# Minibinder substitutions against a Flavobacteriaceae four helix bundle

A phenylalanine, set among aliphatic and charged neighbours, marks one helical face of the target, a four helix bundle protein from Flavobacteriaceae. A 76-residue minibinder was varied against this protein. All structures and binding effects described here were predicted by computation, and none was measured.

Target sequence: MTFQSSSELNTAFYKKAVEIGSLSKVISDYLRADLSVLKSNGREDTNIYFSGDIIRQSDSLAPEIMKAAQEPFSEQKHKHAETLKWLTNGLFVNCRRLEKCNSDGREFMSILNRELKKFKKLQKTWMLTI

Starting binder sequence: MSKREKRRKLIKLLKRKARKMAEFGAEYSDDEDNDELYDALRDFFGGDPEMALLLFKEAQASPKKAIKQIRKTPVN

Predicted starting complex, target first:
Amino acid sequence: MTFQSSSELNTAFYKKAVEIGSLSKVISDYLRADLSVLKSNGREDTNIYFSGDIIRQSDSLAPEIMKAAQEPFSEQKHKHAETLKWLTNGLFVNCRRLEKCNSDGREFMSILNRELKKFKKLQKTWMLTI
Amino acid sequence: MSKREKRRKLIKLLKRKARKMAEFGAEYSDDEDNDELYDALRDFFGGDPEMALLLFKEAQASPKKAIKQIRKTPVN
Repeated sequence: MTFQSSSELNTAFYKKAVEIGSLSKVISDYLRADLSVLKSNGREDTNIYFSGDIIRQSDSLAPEIMKAAQEPFSEQKHKHAETLKWLTNGLFVNCRRLEKCNSDGREFMSILNRELKKFKKLQKTWMLTI
Repeated sequence: MSKREKRRKLIKLLKRKARKMAEFGAEYSDDEDNDELYDALRDFFGGDPEMALLLFKEAQASPKKAIKQIRKTPVN
């Protein structure tokens, strides 16, 4: 999609963050139904923690964008941008970890990964405007 | 695009998936086709990821069952 103004870009960036938050919650809830059951050896499946991490990380995306938009100074906008980069990288890592989990929900990780790639493209373009 | 047009596009994509599964096997999967299908599902359900993912999962197993469910979904 080609953007004709920074307002259109900011709107698309924020909307994609909200969508990723909603998508991650649905996927994680699906995975946790399978992963909350103890393994045959009585131990927790450690993938349950990664599914929780994607919720926490993705829930922070849209608010962080909003905080950056509300900052009057570029230095403060860039601090929020660093937080967004860290959150995005963490989401990619956890997406990779969950691709191999023992749940039918692992098949949704490719969708989340592609949506994160779209988000990263918007993020890179947005970084040029701040 | 009207919801009827979105439904028509979605059914077209599901029929394409059914044809490719018949040609290349039931395990056929293509990342670009899947991205296009998910985008169409998201668009049809007004951005509701729960319904979009539910139908996406069903379409991976049986595009024909997904088509039946999409045809039952109101568009008026």

A script chose the substitutions. Each mutant was built from, and compared with, the best design up to that point, called the template. The first template was the starting binder, which could not be placed on the target with confidence.

## Binder helices 2 and 3

The first mutant, Y38F, removed the hydroxyl from a helix 2 tyrosine that had no assignable contacts. Predicted binding was about the same. The mutant also lacked a reliable pose, so it revealed little about the hydroxyl, and the template kept Y38.

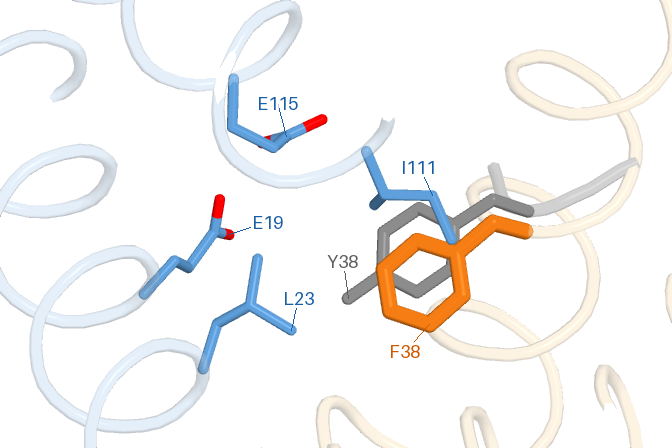
Binder substitution Y38F, with the old side chain in gray, the new one in orange and target residues E19, L23, I111 and E115 in blue. Only one of the repeated predictions is pictured each time, with dashes for its possible hydrogen bonds; the description keeps to bonds found in a majority of the models.

Y38L was paired with P49F in helix 3, where the proline likewise had no known partner. This mutant underperformed in silico and was dropped. Its placement remained uncertain, leaving no contacts to explain the decline.

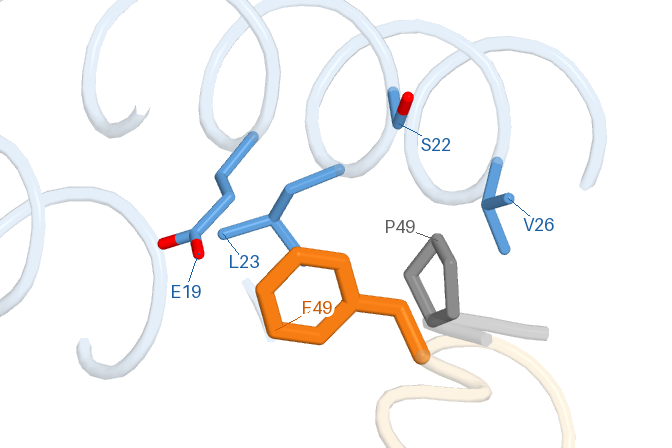
Binder substitution P49F beside target E19, S22, L23 and V26.

E50Y and K57L exchanged two charged helix 3 residues, neither with defined contacts, for more hydrophobic ones. By the model, the result was less likely to bind. No dependable pose emerged, the two effects could not be separated, and the template was unchanged.

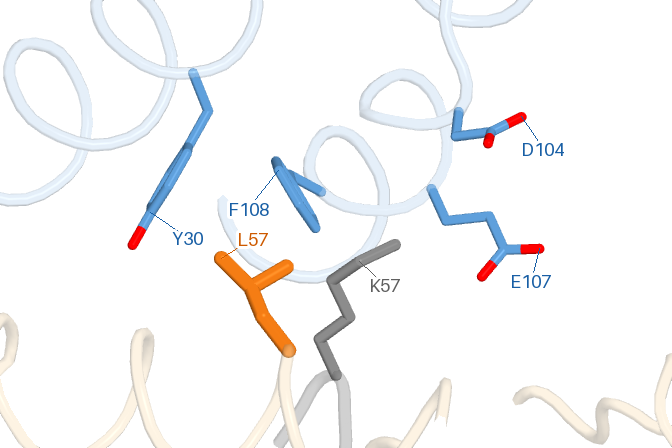
Binder substitution K57L beside target Y30, D104, E107 and F108.

F56Y added a hydroxyl to a helix 3 ring with no established partner. Predicted binding was stronger, and the mutant became the template. The binder now took up a confident pose, with Y56 resting against target I111 and hydrogen bonding to target R114. Tyrosine probably suited this border between nonpolar and charged surface because it offers both a ring for packing and a polar tip.

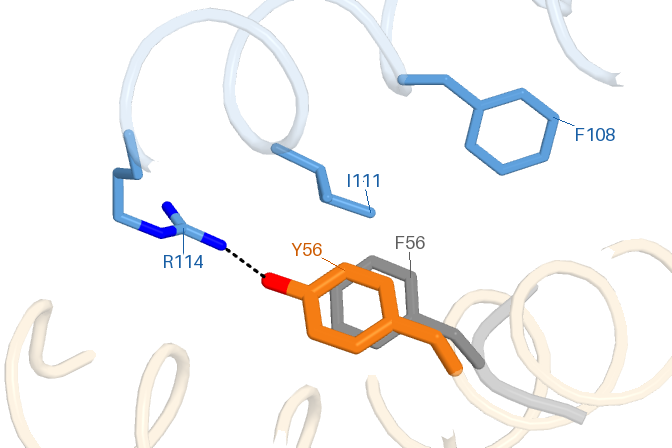
Binder substitution F56Y with target F108, I111 and R114.

## Helix 3 and the patch around target F108

In the new template, binder L53 lay against target L23, V26 and F108, while binder K57 touched F108 and formed a salt bridge with target E107. The mutant carrying L53V and K57E was predicted to bind far more weakly and was discarded. It could no longer be placed reliably. Valine may have been too short to reach the hydrophobic patch, and glutamate would have faced the like charge of E107, but either could have caused the loss.

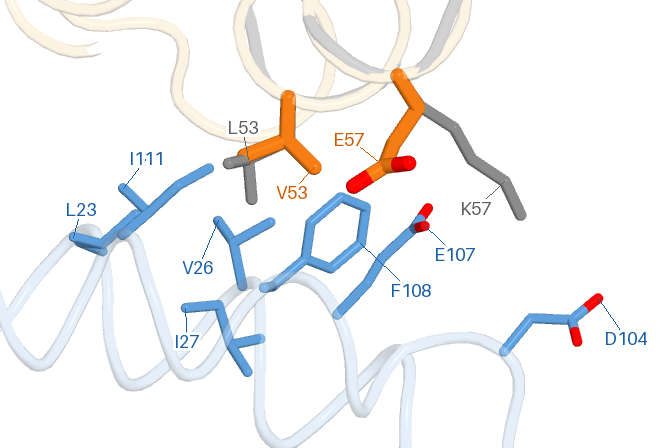
L53V and K57E laid onto the template's pose, with target L23, V26, D104, E107 and F108.

L53Q put an amide at that same patch, and the accompanying Y56W enlarged the ring that had met target I111 and R114. Predicted binding was much weaker, so neither was kept. The pose again became uncertain. Burying a polar group is usually costly, and tryptophan is bulkier than tyrosine and lacks its hydroxyl, so both were plausible contributors.

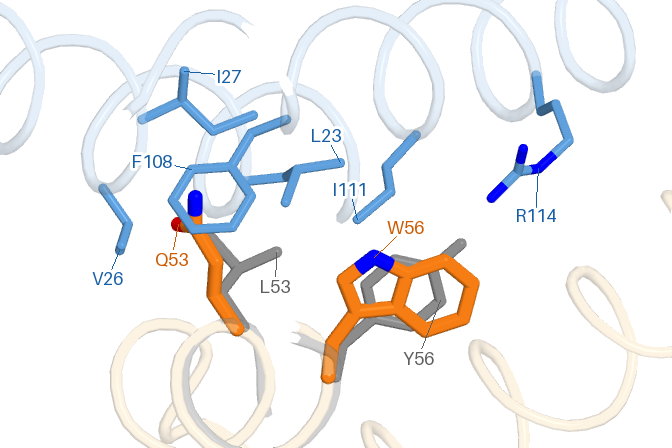
L53Q and Y56W superimposed on the template's pose, with target L23, V26, F108, I111 and R114.

## Helix 2 and the edge around target R114

D35H replaced a helix 2 aspartate that leaned on target R114 and formed salt bridges with R114 and K118, but also sat near the negative charge of target E115. The mutant outperformed the template in silico and took its place. H35 still lay against R114 and made hydrogen bonds to the side chain and backbone of target S110. Elsewhere, binder E32 gained a salt bridge with R114, and binder E50 lost touch with target V26. The bonds to S110, with relief of the repulsion from E115, seem to have outweighed the aspartate's ion pairs.

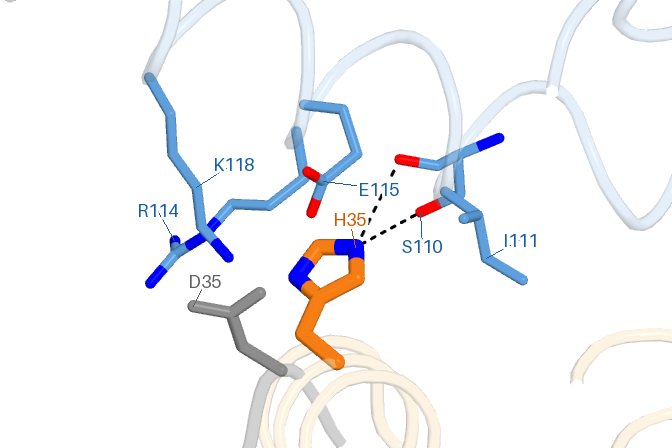
Binder substitution D35H among target S110, R114, E115 and K118.

D39R reversed the charge of a residue that paired with target K118 and lay close to E115, while L53M altered the leucine on target L23, V26 and F108. The model rated this mutant far less likely to bind, and it was set aside. No trustworthy pose remained. Arginine may have been repelled by the target's basic residues, or the flexible methionine may have fitted the patch less well than leucine.

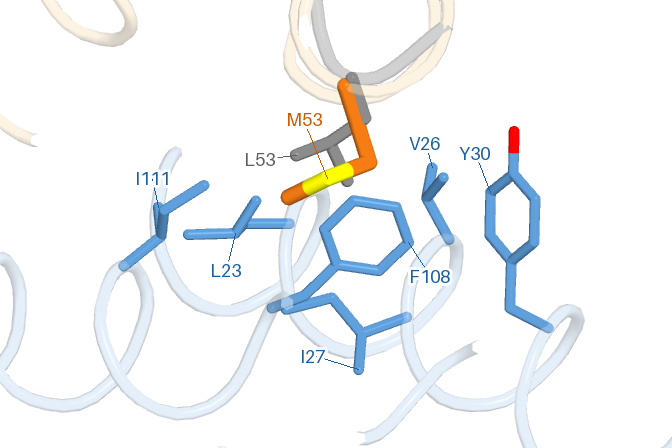
L53M laid onto the template's pose, with target L23, V26, I27, Y30, F108 and I111.

H35T and Y38W changed the histidine that met target S110 and R114 and the tyrosine resting on target I111. Predicted binding was far weaker, and the template stood. T35 touched and hydrogen bonded to R114 but made no bond to S110. W38 reached target L23 as well as I111 and hydrogen bonded to E115, and binder E50 and L53 gained packing too. However, the salt bridge from binder E32 was lost, as was the contact between binder Y56 and target F108. The added contacts apparently did not repay these losses, although neither substitution could be singled out.

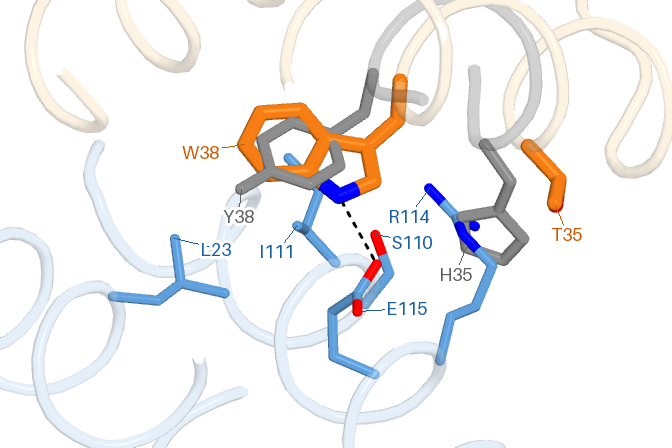
Binder substitutions Y38W and H35T with target L23, S110, I111, R114 and E115.

## The middle of helix 3

K57L was next made alone, replacing a lysine that in this template touched target F108 and formed a salt bridge with target D104. The mutant was predicted to bind more tightly and was carried forward. L57 nestled against target Y30, D104, E107 and F108, while binder L54 reached Y30 and binder E50 returned to V26. Binder D39 switched its salt bridge from target K118 to R114, binder E32 lost its own, and binder R42 no longer sat near the like charge of target K16.

Leucine probably covered the aromatic rings, and the carbon portions of the acidic side chains, better than lysine had. Its earlier poor showing came alongside E50Y and before F56Y and D35H, which suggests that either the partner or the background had masked its value.

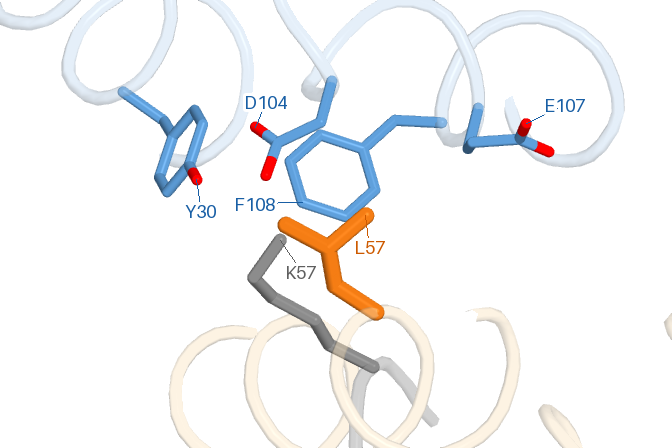
Binder substitution K57L among target Y30, D104, E107 and F108.

L53Q, also on its own this time, replaced the leucine lying on target L23, V26 and F108. It underperformed by a wide margin in silico and was rejected. The binder lost its defined placement, and here the cause was isolated to position 53. The likely reason is that glutamine would have to shed water without finding hydrogen bond partners among these nonpolar side chains.

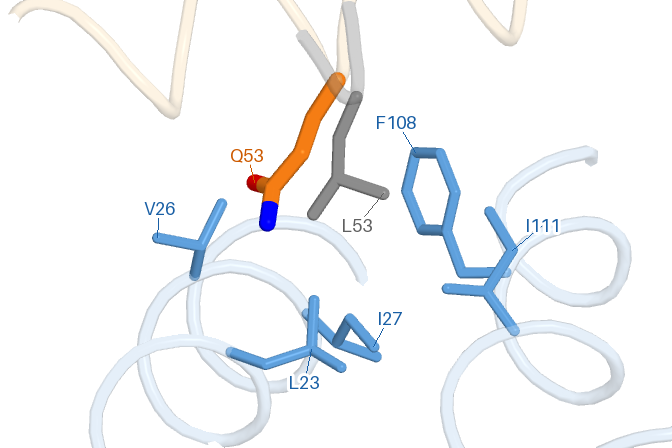
L53Q superimposed on the template's pose, with target L23, V26, I27, F108 and I111.

## The contact at target S110

H35I put a branched hydrocarbon where histidine had hydrogen bonded to target S110 and rested on R114. Predicted binding was much weaker, so H35 stayed. I35 kept the contact with R114 but offered no hydrogen bond to S110, and binder L54 came away from target Y30. Packing against the arginine was apparently not enough at this position.

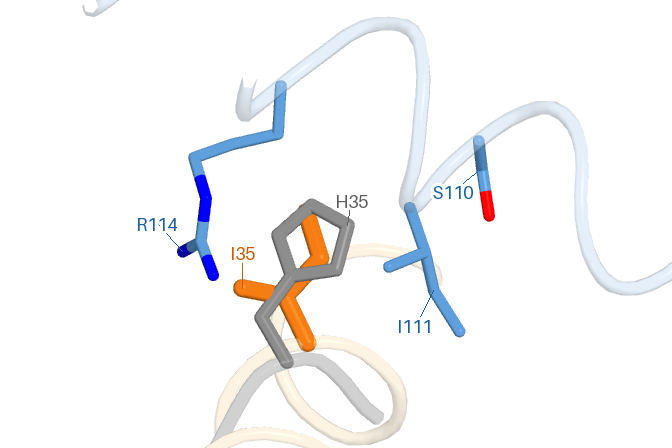
Binder substitution H35I beside target S110, I111 and R114.

Another mutant combined H35Q, at the same histidine, with D31S, at an aspartate that only grazed target S110. It was far less likely to bind, by the model, and was not retained. Its pose was too uncertain for contacts to be read. Glutamine can form hydrogen bonds but may not have reproduced the geometry of the ring, and a contribution from D31S could not be excluded.

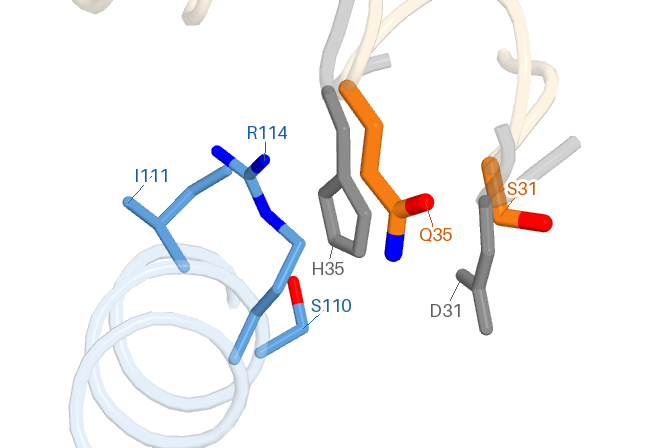
Binder substitutions H35Q and D31S with target S110, I111 and R114.

## The two ends of the interface

P49F replaced the helix 3 proline that touched target S22 and L23, and K64E reversed a charge in helix 4 that had no consistent target contact. This pair outperformed the template in silico, and both were adopted. F49 lay against target E19 as well as S22 and L23, while E64 still had no stable partner. Binder H35 regained its bond to the backbone of target S110, and binder Q60 met target E107. The larger ring may have added useful surface, but an indirect effect of K64E was also possible, and P49F had not helped when paired with Y38L in the starting binder.

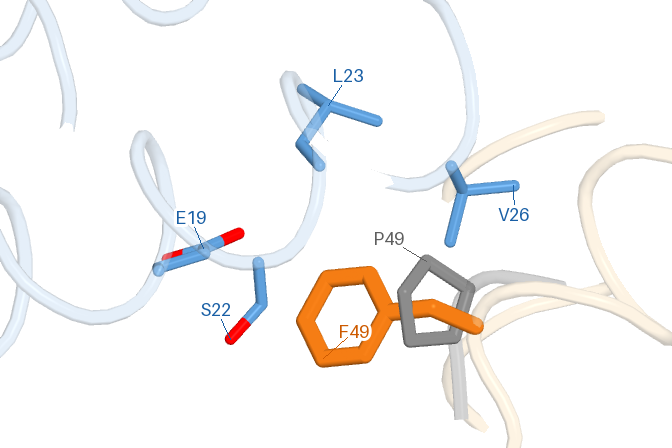
Binder substitution P49F with target E19, S22, L23 and V26.

F49N then exchanged the ring on target E19, S22 and L23 for a small amide, and Q60L replaced the glutamine resting on target E107. The mutant was predicted to bind more tightly and became the template. N49 gave up E19, stayed against L23 and hydrogen bonded to S22, while L60 preserved the contact with E107. The gain could have come from giving the serine a polar partner, from leucine's packing and preference for helices, or from both.

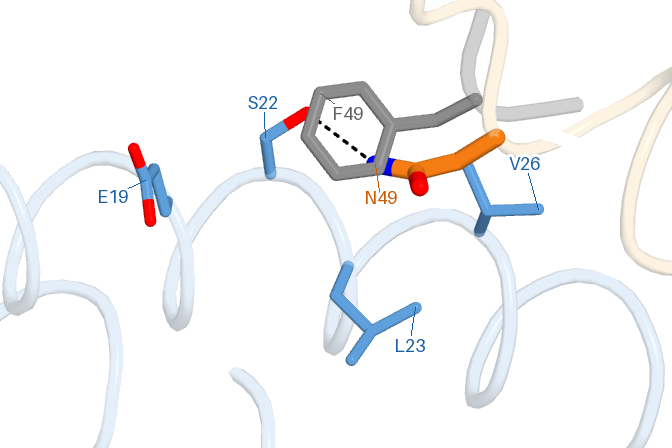
Binder substitution F49N with target E19, S22, L23 and V26.

At the opposite end, H35S shortened the residue that bonded to target S110 and lay on R114. Predicted binding was far weaker, and the histidine was kept. S35 touched R114 and made both side-chain and backbone hydrogen bonds with it, but had none to S110, and binder Y56 lost contact with target E107. As with threonine, bonds to the arginine seemed a poor replacement for a ring that engaged S110 and R114 together.

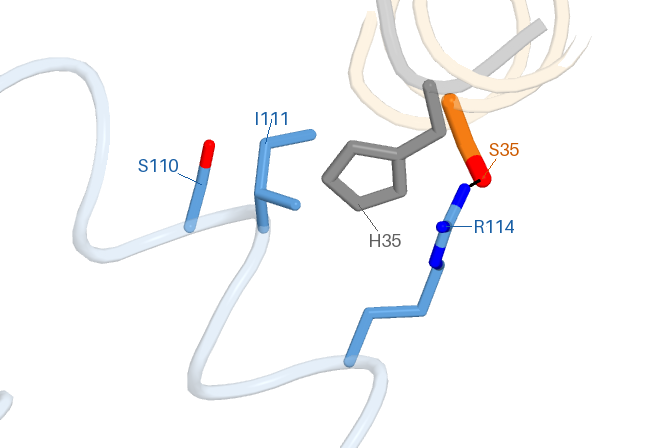
Binder substitution H35S beside target S110, I111 and R114.

N49F and L53F put aromatic rings in place of the asparagine at target S22 and L23 and the leucine on L23, V26 and F108. The mutant underperformed heavily in silico and was dropped. F53 added contacts with target I27 and I111, but F49 now lay on K15, V18 and E19, away from S22. Binder Y38 picked up target E19 and L23, and binder R42 approached the like charge of target K16. Binder L54 and L57 both left target Y30, and Y56 left E107. Since F49 had been tolerated earlier, the extra bulk at position 53 may have pushed the helix out of register, though L53F was never tested alone.

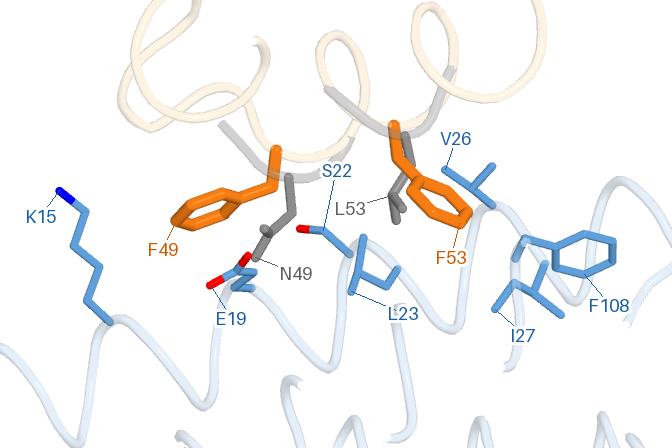
L53F and N49F, with the template laid onto the mutant's pose, near target K15, E19, S22, L23, V26, I27 and F108.

## The whole interface

The best design overall was the template produced by F49N and Q60L. Relative to the start it carried D35H, P49N, F56Y, K57L, Q60L and K64E. Its predicted binding was far stronger, and its interface was modelled with confidence.

Final binder sequence: MSKREKRRKLIKLLKRKARKMAEFGAEYSDDEDNHELYDALRDFFGGDNEMALLLYLEALASPEKAIKQIRKTPVN

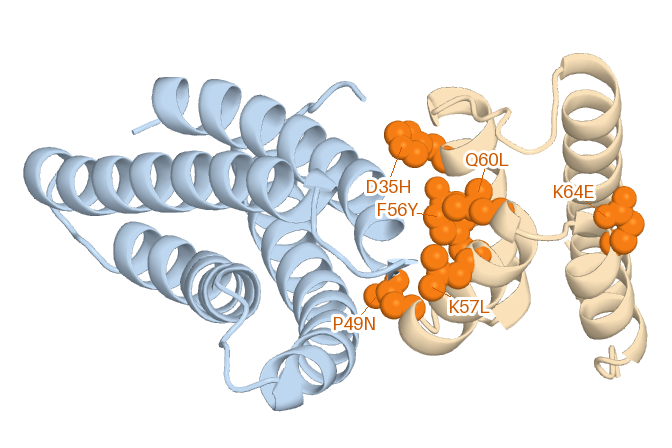
The final complex, with the target in pale blue, the binder in pale orange and the side chains that differ from the start as orange spheres.

The predictions favored a binder whose helix 3 presented a mostly hydrophobic face to the surface around target F108. Binder L53 covered target L23, V26 and F108, and binder L57 lay between Y30, D104, E107 and F108, supported by binder E50 on V26 and L54 on Y30. Tyrosine was preferred to phenylalanine at position 56, where it ended up against target E107, F108 and I111, although its early hydrogen bond to R114 did not persist.

Around that face, the predictions favored specific polar partners. The clearest was histidine at binder position 35, bonded to target S110 and resting on R114, with binder D39 pairing with R114 and Y38 lying on I111 nearby. Asparagine at 49, bonded to target S22, and leucine at 60, against E107, were supported only as a pair.

The changes to avoid, by the model, were replacing H35 with a side chain that missed S110 and putting polar glutamine at position 53. Valine, methionine and phenylalanine at 53 also fared badly, as did charge reversals at 39 and 57 and tryptophan at 38 or 56, but each was seen only with a second substitution. Larger side chains that added contacts were disfavored when the binder lost its modelled hold on target S110 or Y30.